Nanobody design against a DUF2442 domain-containing protein

The target was a DUF2442 domain-containing protein from a Chloroflexota bacterium, possibly a single domain of the full protein.

Target sequence: MPVSVNILFGKVWVTLDDQRVIGLPLDAFPWLEHATPEQQRNYQASPISIYWPDLEDGIDMEYFTGEWALDRD

Starting nanobody, with residues numbered sequentially along the chain: QVQLQESGGGLVQPGGSLRLSCAASGLTDPIIFMSWYRQAPGKERELVATTIASNGETQYADSVKGRFTISRDNAKNTVSLQMNSLKPEDTAVYYCNLIVLRGLGDEEYWGQGTQVTVSS

Here is the predicted structure of the unmutated complex.
């Protein structure tokens, strides 16, 4: 369960309820990268995704927990 | 009430070293990130270094990589910044920053800042 999202050092970091902190490159999500800090802070976390209502887009939790192993760009 | 107190700033010659410390008190929530920011005259505040409290992973601004080291005390809410090979460009007020878990999200806390001056 994601409990916090932070954008630092060019990454979007999710903190899980087991205290794992997982980062993805922010440049993989241009819609989030180009948003204002206020828009970036307005998110809704769920077990399956993180959604930004002001941006009408989200990141599936599989990107944080398993995407790297399945997607080797 | 959360309070952050920085220490260790001062005047140093180019090539010198300083160690900054930040002590947190009144903190009741788990820490996510412990960071140092700096702000030079006429510039915007910039993120210098961050450590993830749960696993110790660190990130650094390119301008300080190899010269600065962020560290934390495992048993205390204390974060330090070892600054080596200091340059005049490092002159700034350095701020301690914490991001903590709070209910449905997180909360950010700032120290008052400590001046670092590197004279040429």
């Amino acid at each position: 369960m994601p409990v916090s999202v932070n954008i630092l050092f060019g990454k979007v970091w999710v903190t899980l309820d087991d205290q794992r902190v997982i980062g993805l490159p922010l440049d993989a999500f241009p819609w989030l990268e180009h948003a204002t800090p206020e828009q970036q802070r307005n998110y809704q976390a769920s077990p399956i995704s993180i959604y930004w209502p002001d941006l009408e887009d989200g990141i599936d939790m599989e990107y944080f927990t398993g995407e790297w192993a399945l997607d080797r760009d | 009430q959360v309070q952050l107190q920085e220490s260790g700033g001062g005047l140093v010659q180019p090539g010198g070293s300083l160690r900054l410390s930040c002590a947190a008190s009144g903190l009741t929530d788990p820490i996510i990130f412990m960071s140092w920011y700096r702000q030079a005259p006429g510039k915007e505040r910039e993120l210098v270094a961050t450590t993830i409290a749960s696993n110790g992973e660190t990130q650094y601004a390119d301008s300080v990589k190899g010269r600065f080291t962020i560290s934390r005390d495992n048993a205390k809410n204390t974060v330090s910044l070892q600054m080596n090979s200091l340059k005049p460009e490092d002159t700034a007020v350095y701020y301690c920053n914490l991001i903590v878990l709070r209910g449905l999200g997180d909360e950010e806390y700032w120290g008052q800042g400590t001046q670092v001056t590197v004279s040429s």

The target site lay mostly on strands, which presented hydrophobic Leu8, Trp13 and Val21 along with Val3, Ser4, Asn6, Thr15 and Gln19. A loop contributed Phe9.

In the starting nanobody, Phe33 of CDR1 rested against target Asn6, Leu8, Trp13 and Val21, while Ile32 met Thr15. Framework Leu47 and CDR2 residues Thr50, Ile52 and Gln59 lay along the hydrophobic residues. CDR3 reached target Val3, Ser4, Asn6 and Thr15 through Ile99, Leu101 and Asp106.

All structures and outcomes here were computed, with a score for the predicted interface standing in for an assay. Each variant carried one replacement in the nanobody and was compared with the template, meaning the best design up to that point.

1. Phe33 to Ile, in CDR1, underperformed in silico. The phenyl ring had spanned target Asn6, Leu8, Trp13 and Val21, and with isoleucine the nanobody could not be placed reliably. A shorter, branched side chain probably could not cover the same surface. The starting design remained the template.

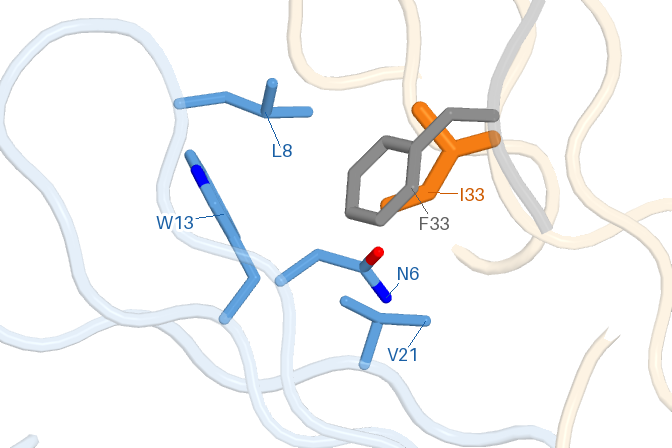
Phe33 to Ile near target Asn6, Leu8, Trp13 and Val21, with the old side chain gray, the new one orange and target residues blue. In every panel, a dashed line is a polar contact in that particular model; the text counts only contacts that most of the models share.

2. Gly105 to Tyr, in CDR3, was predicted to bind worse and was dropped. Glycine had only grazed target Val3 and Ser4, and the variant gave no dependable model of the complex. The large ring may have crowded the strand, or the loop may have needed glycine's backbone freedom.

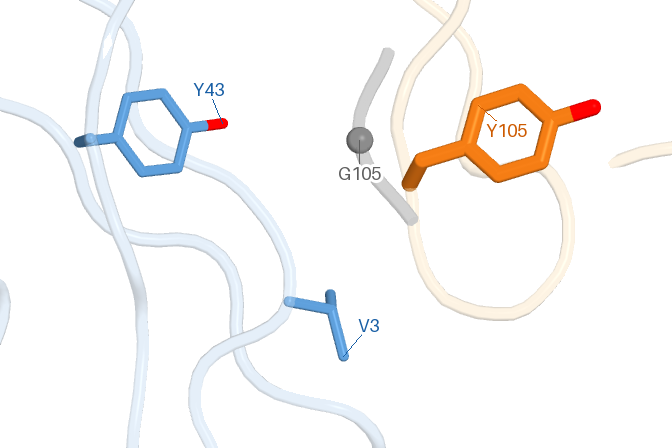
Gly105 to Tyr, shown with target Val3 and Tyr43.

3. Ile32 to Tyr, in CDR1, brought a predicted loss. Isoleucine had rested against target Thr15, whereas tyrosine left the binding arrangement uncertain. A compact aliphatic group seemed to suit this spot better than a long aromatic one, and Ile32 stayed.

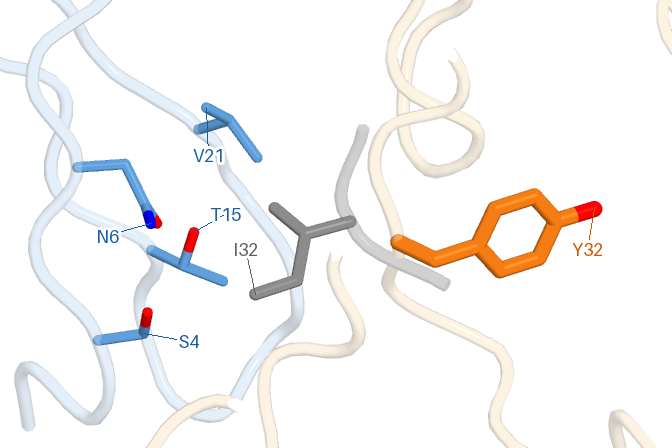
Ile32 to Tyr, laid onto the template's pose, with target Ser4, Asn6, Thr15 and Val21.

4. Phe33 to Tyr, in CDR1, was far inferior by the score and was discarded. Although the ring that had met target Asn6, Leu8, Trp13 and Val21 was preserved, no convincing complex emerged. The added hydroxyl may have lacked room or a hydrogen-bond partner, suggesting that aromatic character alone was insufficient.

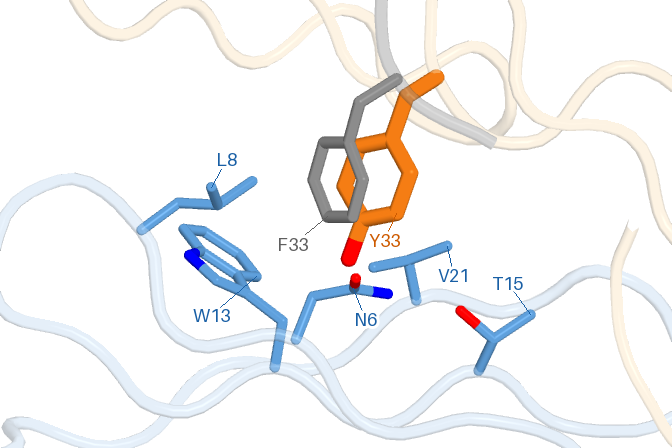
Phe33 to Tyr among target Asn6, Leu8, Trp13, Thr15 and Val21.

5. With Phe33 to Val, in CDR1, predicted binding was sharply reduced, and again the nanobody's position was unresolved. Valine is smaller even than isoleucine, and presumably left much of the surface around target Leu8, Trp13 and Val21 uncovered. The template was unchanged.

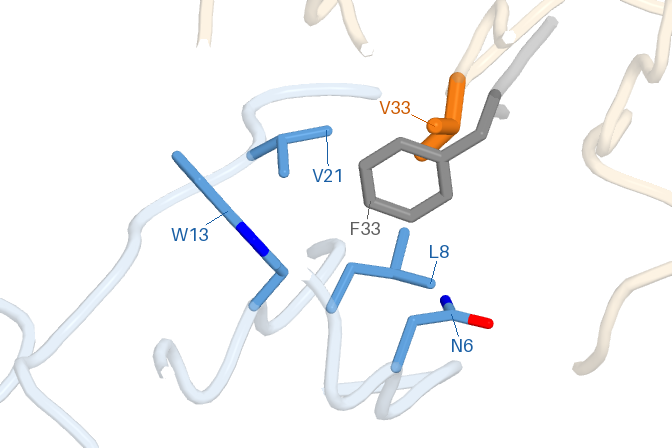
Phe33 to Val beside target Asn6, Leu8, Trp13 and Val21.

6. Gln59 to His, in CDR2, outperformed the template in silico. Glutamine had leaned on target Phe9, and histidine kept that contact while also reaching Trp13. Its flat imidazole ring plausibly fitted these aromatic side chains better than a flexible amide did. This variant became the template.

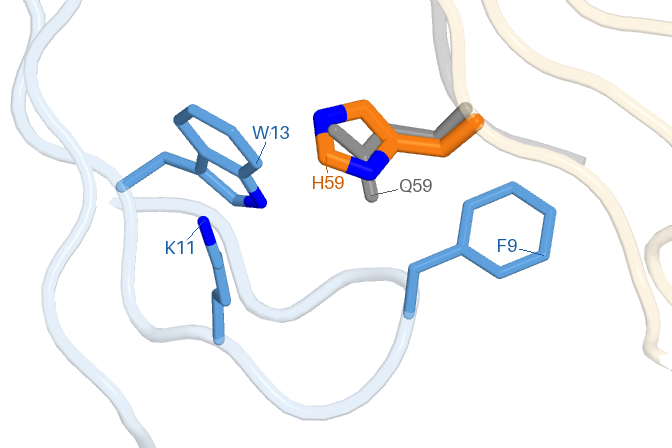
Gln59 to His with target Phe9, Lys11 and Trp13.

7. Thr50 to Met, in CDR2, gave a predicted gain. Threonine had reached only target Phe9, while methionine lay against Leu8, Phe9 and Trp13. The longer, pliable, nonpolar chain probably filled space that threonine had left open in this hydrophobic cluster. Met50 joined His59 in the template.

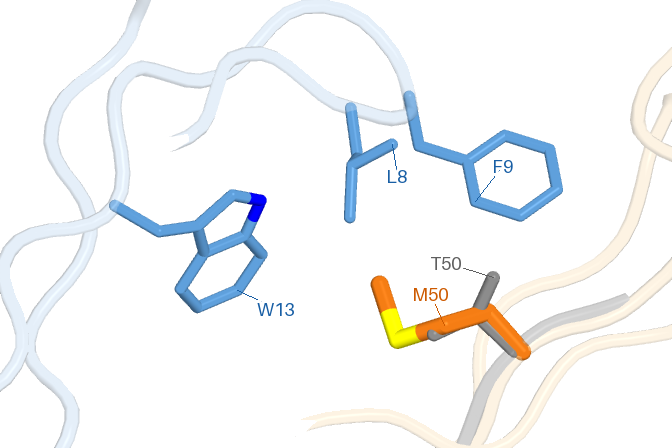
Thr50 to Met next to target Leu8, Phe9 and Trp13.

8. Ile52 to Lys, in CDR2, was predicted to bind much worse and was rejected. Lysine retained isoleucine's contacts with target Trp13 and Val21, adding a hydrogen bond to the Val21 backbone and salt bridges to Asp71 and Asp73. Elsewhere, nanobody Ile32 reached Val21 and Ser54 bonded to Asp73, but nanobody Glu57 came close to the like-charged Asp71. That repulsion, or the cost of holding a charge beside hydrophobic residues, may have outweighed the new interactions.

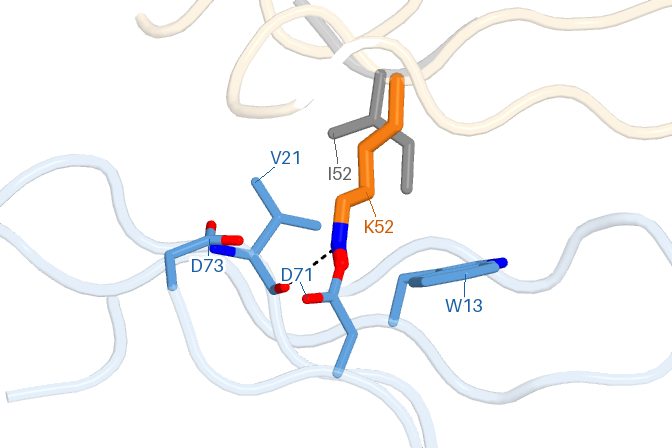
Ile52 to Lys with target Trp13, Val21, Asp71 and Asp73.

9. Asp106 to Arg, in CDR3, caused a large predicted loss. In the template, aspartate sat against target Ser4 and hydrogen-bonded to both Ser4 and Asn6. Arginine kept only a bond to Asn6. A short carboxylate appeared better suited to bridging these polar residues than a long, positive side chain, and Asp106 was retained.

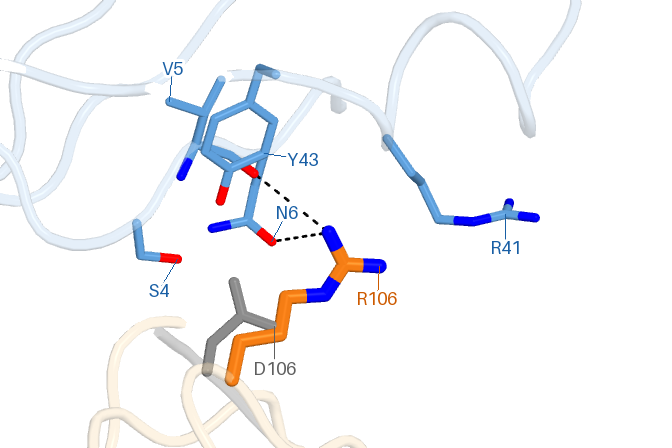
Asp106 to Arg, shown with target Ser4, Val5, Asn6, Arg41 and Tyr43.

10. Phe33 to Asp, in CDR1, fell far below the template in silico and was set aside. The ring's contacts with target Asn6, Leu8, Trp13 and Val21 gave way to a complex too uncertain to interpret. Aspartate was probably both too small for the space and costly to bury against nonpolar residues.

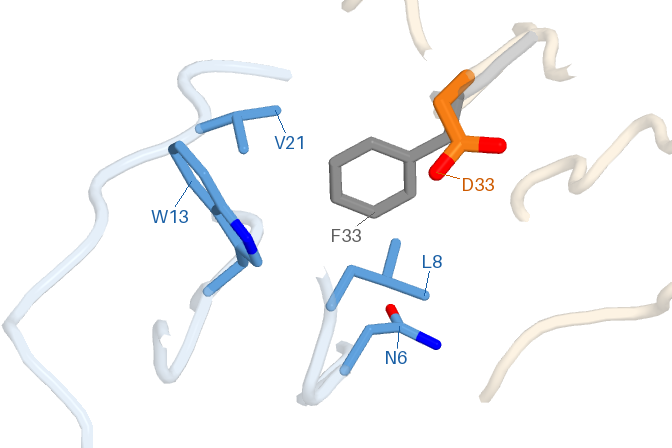
Phe33 to Asp, laid onto the template's pose, with target Asn6, Leu8, Trp13 and Val21.

11. For Phe33 to Leu, in CDR1, predicted binding was greatly reduced. Leucine still touched target Asn6 but lost Leu8, Trp13 and Val21, and nanobody Asp106 lost its hydrogen bond to Asn6. Together with the earlier replacements here, this suggested a need for the particular size and flat, nonpolar shape of phenylalanine, which stayed.

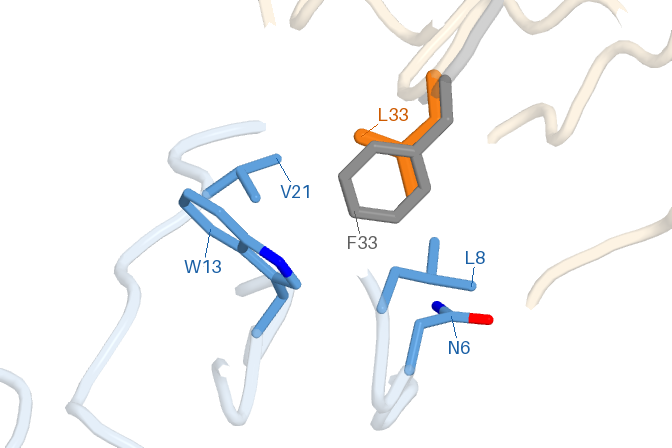
Phe33 to Leu facing target Asn6, Leu8, Trp13 and Val21.

12. Leu101 to Ile, in CDR3, left predicted binding essentially unchanged. In this template, leucine only skimmed target Val3, Ser4, Thr15 and Gln19, whereas isoleucine settled against Thr15 and Gln19. The two similarly sized hydrophobic residues seemed interchangeable despite the shift in contacts. Leu101 was kept.

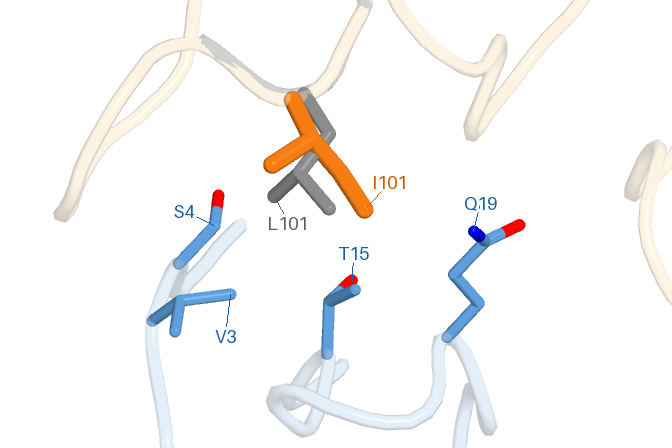
Leu101 to Ile near target Val3, Ser4, Thr15 and Gln19.

13. Pro30 to Val, in CDR1, was about level with the template by the score and was not adopted. Both residues rested on target Gln19. A small nonpolar side chain apparently sufficed there, without the backbone constraint of proline.

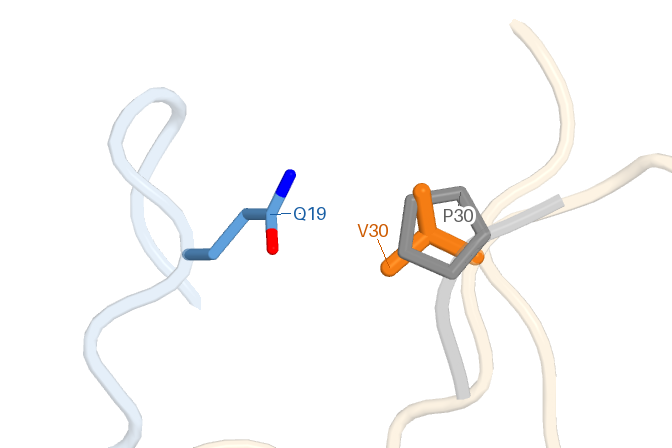
Pro30 to Val beside target Gln19.

14. Gly103 to Gln, in CDR3, was predicted to bind better. Glycine had no consistent contact with the target, and glutamine merely brushed Val3, so direct contacts did not explain the gain. Replacing a flexible glycine may have steadied the loop. Gln103 was carried into the template with Met50 and His59.

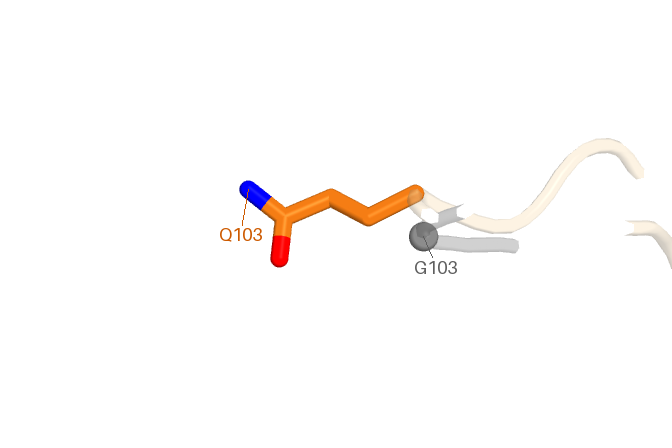
Gly103 to Gln, with no target residue close enough to be drawn.

15. Ile32 to Pro, in CDR1, underperformed by a wide margin in silico and was dropped. Proline still met target Thr15, while nanobody Ser54 gained a hydrogen bond to the Val21 backbone and Leu101 reached Gln19. However, nanobody Ile99 lost target Asn6, and Gly105 lost the backbone-to-backbone hydrogen bond it made with Val3 in this template. Proline may have reshaped CDR1 and shifted CDR3 along the strand. As with tyrosine, a different shape seemed poorly tolerated here.

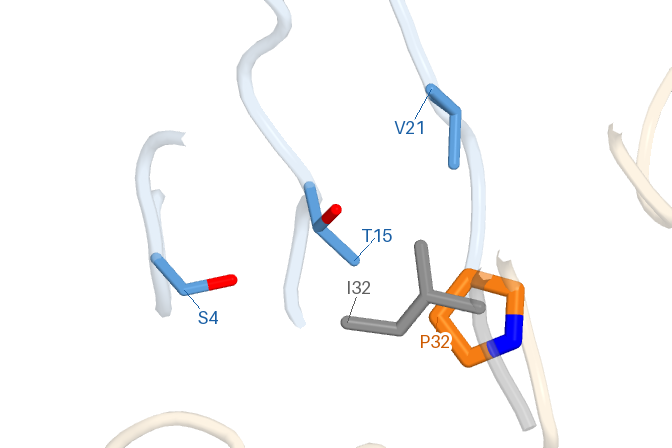
Ile32 to Pro with target Ser4, Thr15 and Val21.

16. Ile99 to Ser, in CDR3, produced a large predicted loss. Isoleucine had pressed against target Asn6, but serine made no lasting contact. Although nanobody Ile32 picked up Gln19, Phe33 lost Leu8, Leu101 lost Thr15, and the Gly105 backbone bond to Val3 disappeared. The bulk of Ile99 probably supported neighboring interactions as well as its own, and it remained in the template.

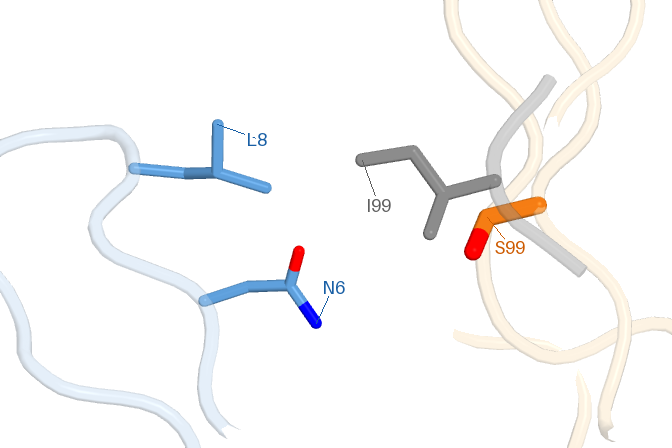
Ile99 to Ser near target Asn6 and Leu8.

17. Ser54 to Lys, in CDR2, made no real difference to predicted binding. Serine had hydrogen-bonded to the backbone of target Gln19, and lysine instead lay against that residue. One interaction may have compensated for the other, and the charge appeared tolerable here. The template kept Ser54.

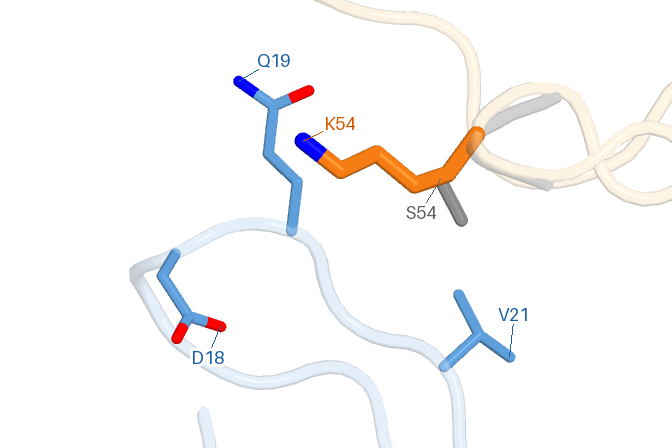
Ser54 to Lys with target Asp18, Gln19 and Val21.

18. Pro30 to Ser, in CDR1, was inferior by the score and was not kept. Proline's contact with target Gln19 vanished, as did that of nanobody Leu101 with Thr15. Since valine had been tolerated, the likely cause was the loss of nonpolar bulk rather than of the proline ring itself.

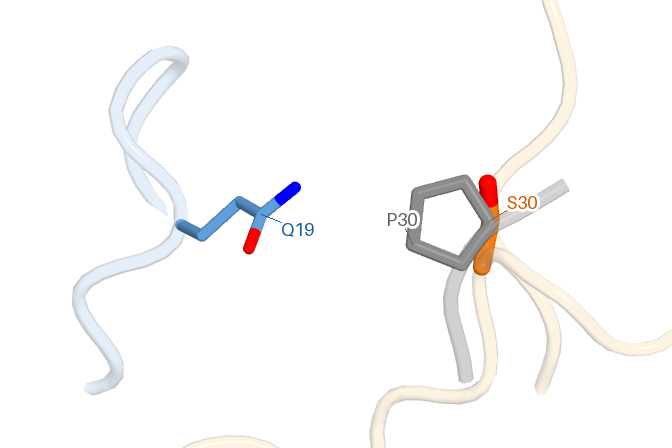
Pro30 to Ser beside target Gln19.

The best design overall was variant 14, which combined Thr50 to Met, Gln59 to His and Gly103 to Gln. It was predicted to bind far better than the starting nanobody, with moderate confidence in the modelled interface.

Final sequence: QVQLQESGGGLVQPGGSLRLSCAASGLTDPIIFMSWYRQAPGKERELVAMTIASNGETHYADSVKGRFTISRDNAKNTVSLQMNSLKPEDTAVYYCNLIVLRQLGDEEYWGQGTQVTVSS

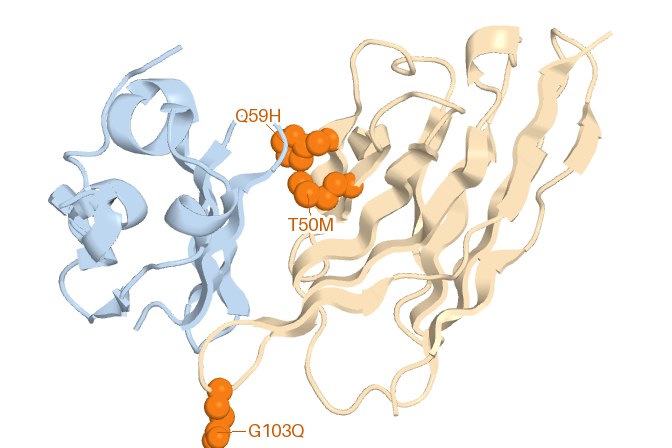
The final complex, with the target pale blue, the nanobody pale orange and the side chains that differ from the start as orange spheres.

The predictions favored close nonpolar coverage of target Leu8, Phe9, Trp13 and Val21. Nanobody Phe33 was central, outperforming every smaller residue tried and also tyrosine. Around it, the preferred residues were a long, flexible methionine at 50, a histidine ring at 59 and hydrophobic isoleucine at 52, with framework Leu47 an untested part of the same patch.

Along target Val3, Ser4 and Asn6, the models favored a short hydrogen-bond acceptor at nanobody position 106, hydrophobic bulk at 99 and glycine at 105, whose backbone bonded to Val3. Glutamine was preferred to glycine at 103 for unclear reasons. Toward target Thr15 and Gln19, they favored isoleucine at 32, leucine or isoleucine at 101 and proline or valine at 30, while 54 accepted serine or lysine.

The predictions argued against replacing Phe33, and against tyrosine at 32 or 105, proline at 32, serine at 30 or 99, and positive side chains at 52 or 106, even where new salt bridges formed.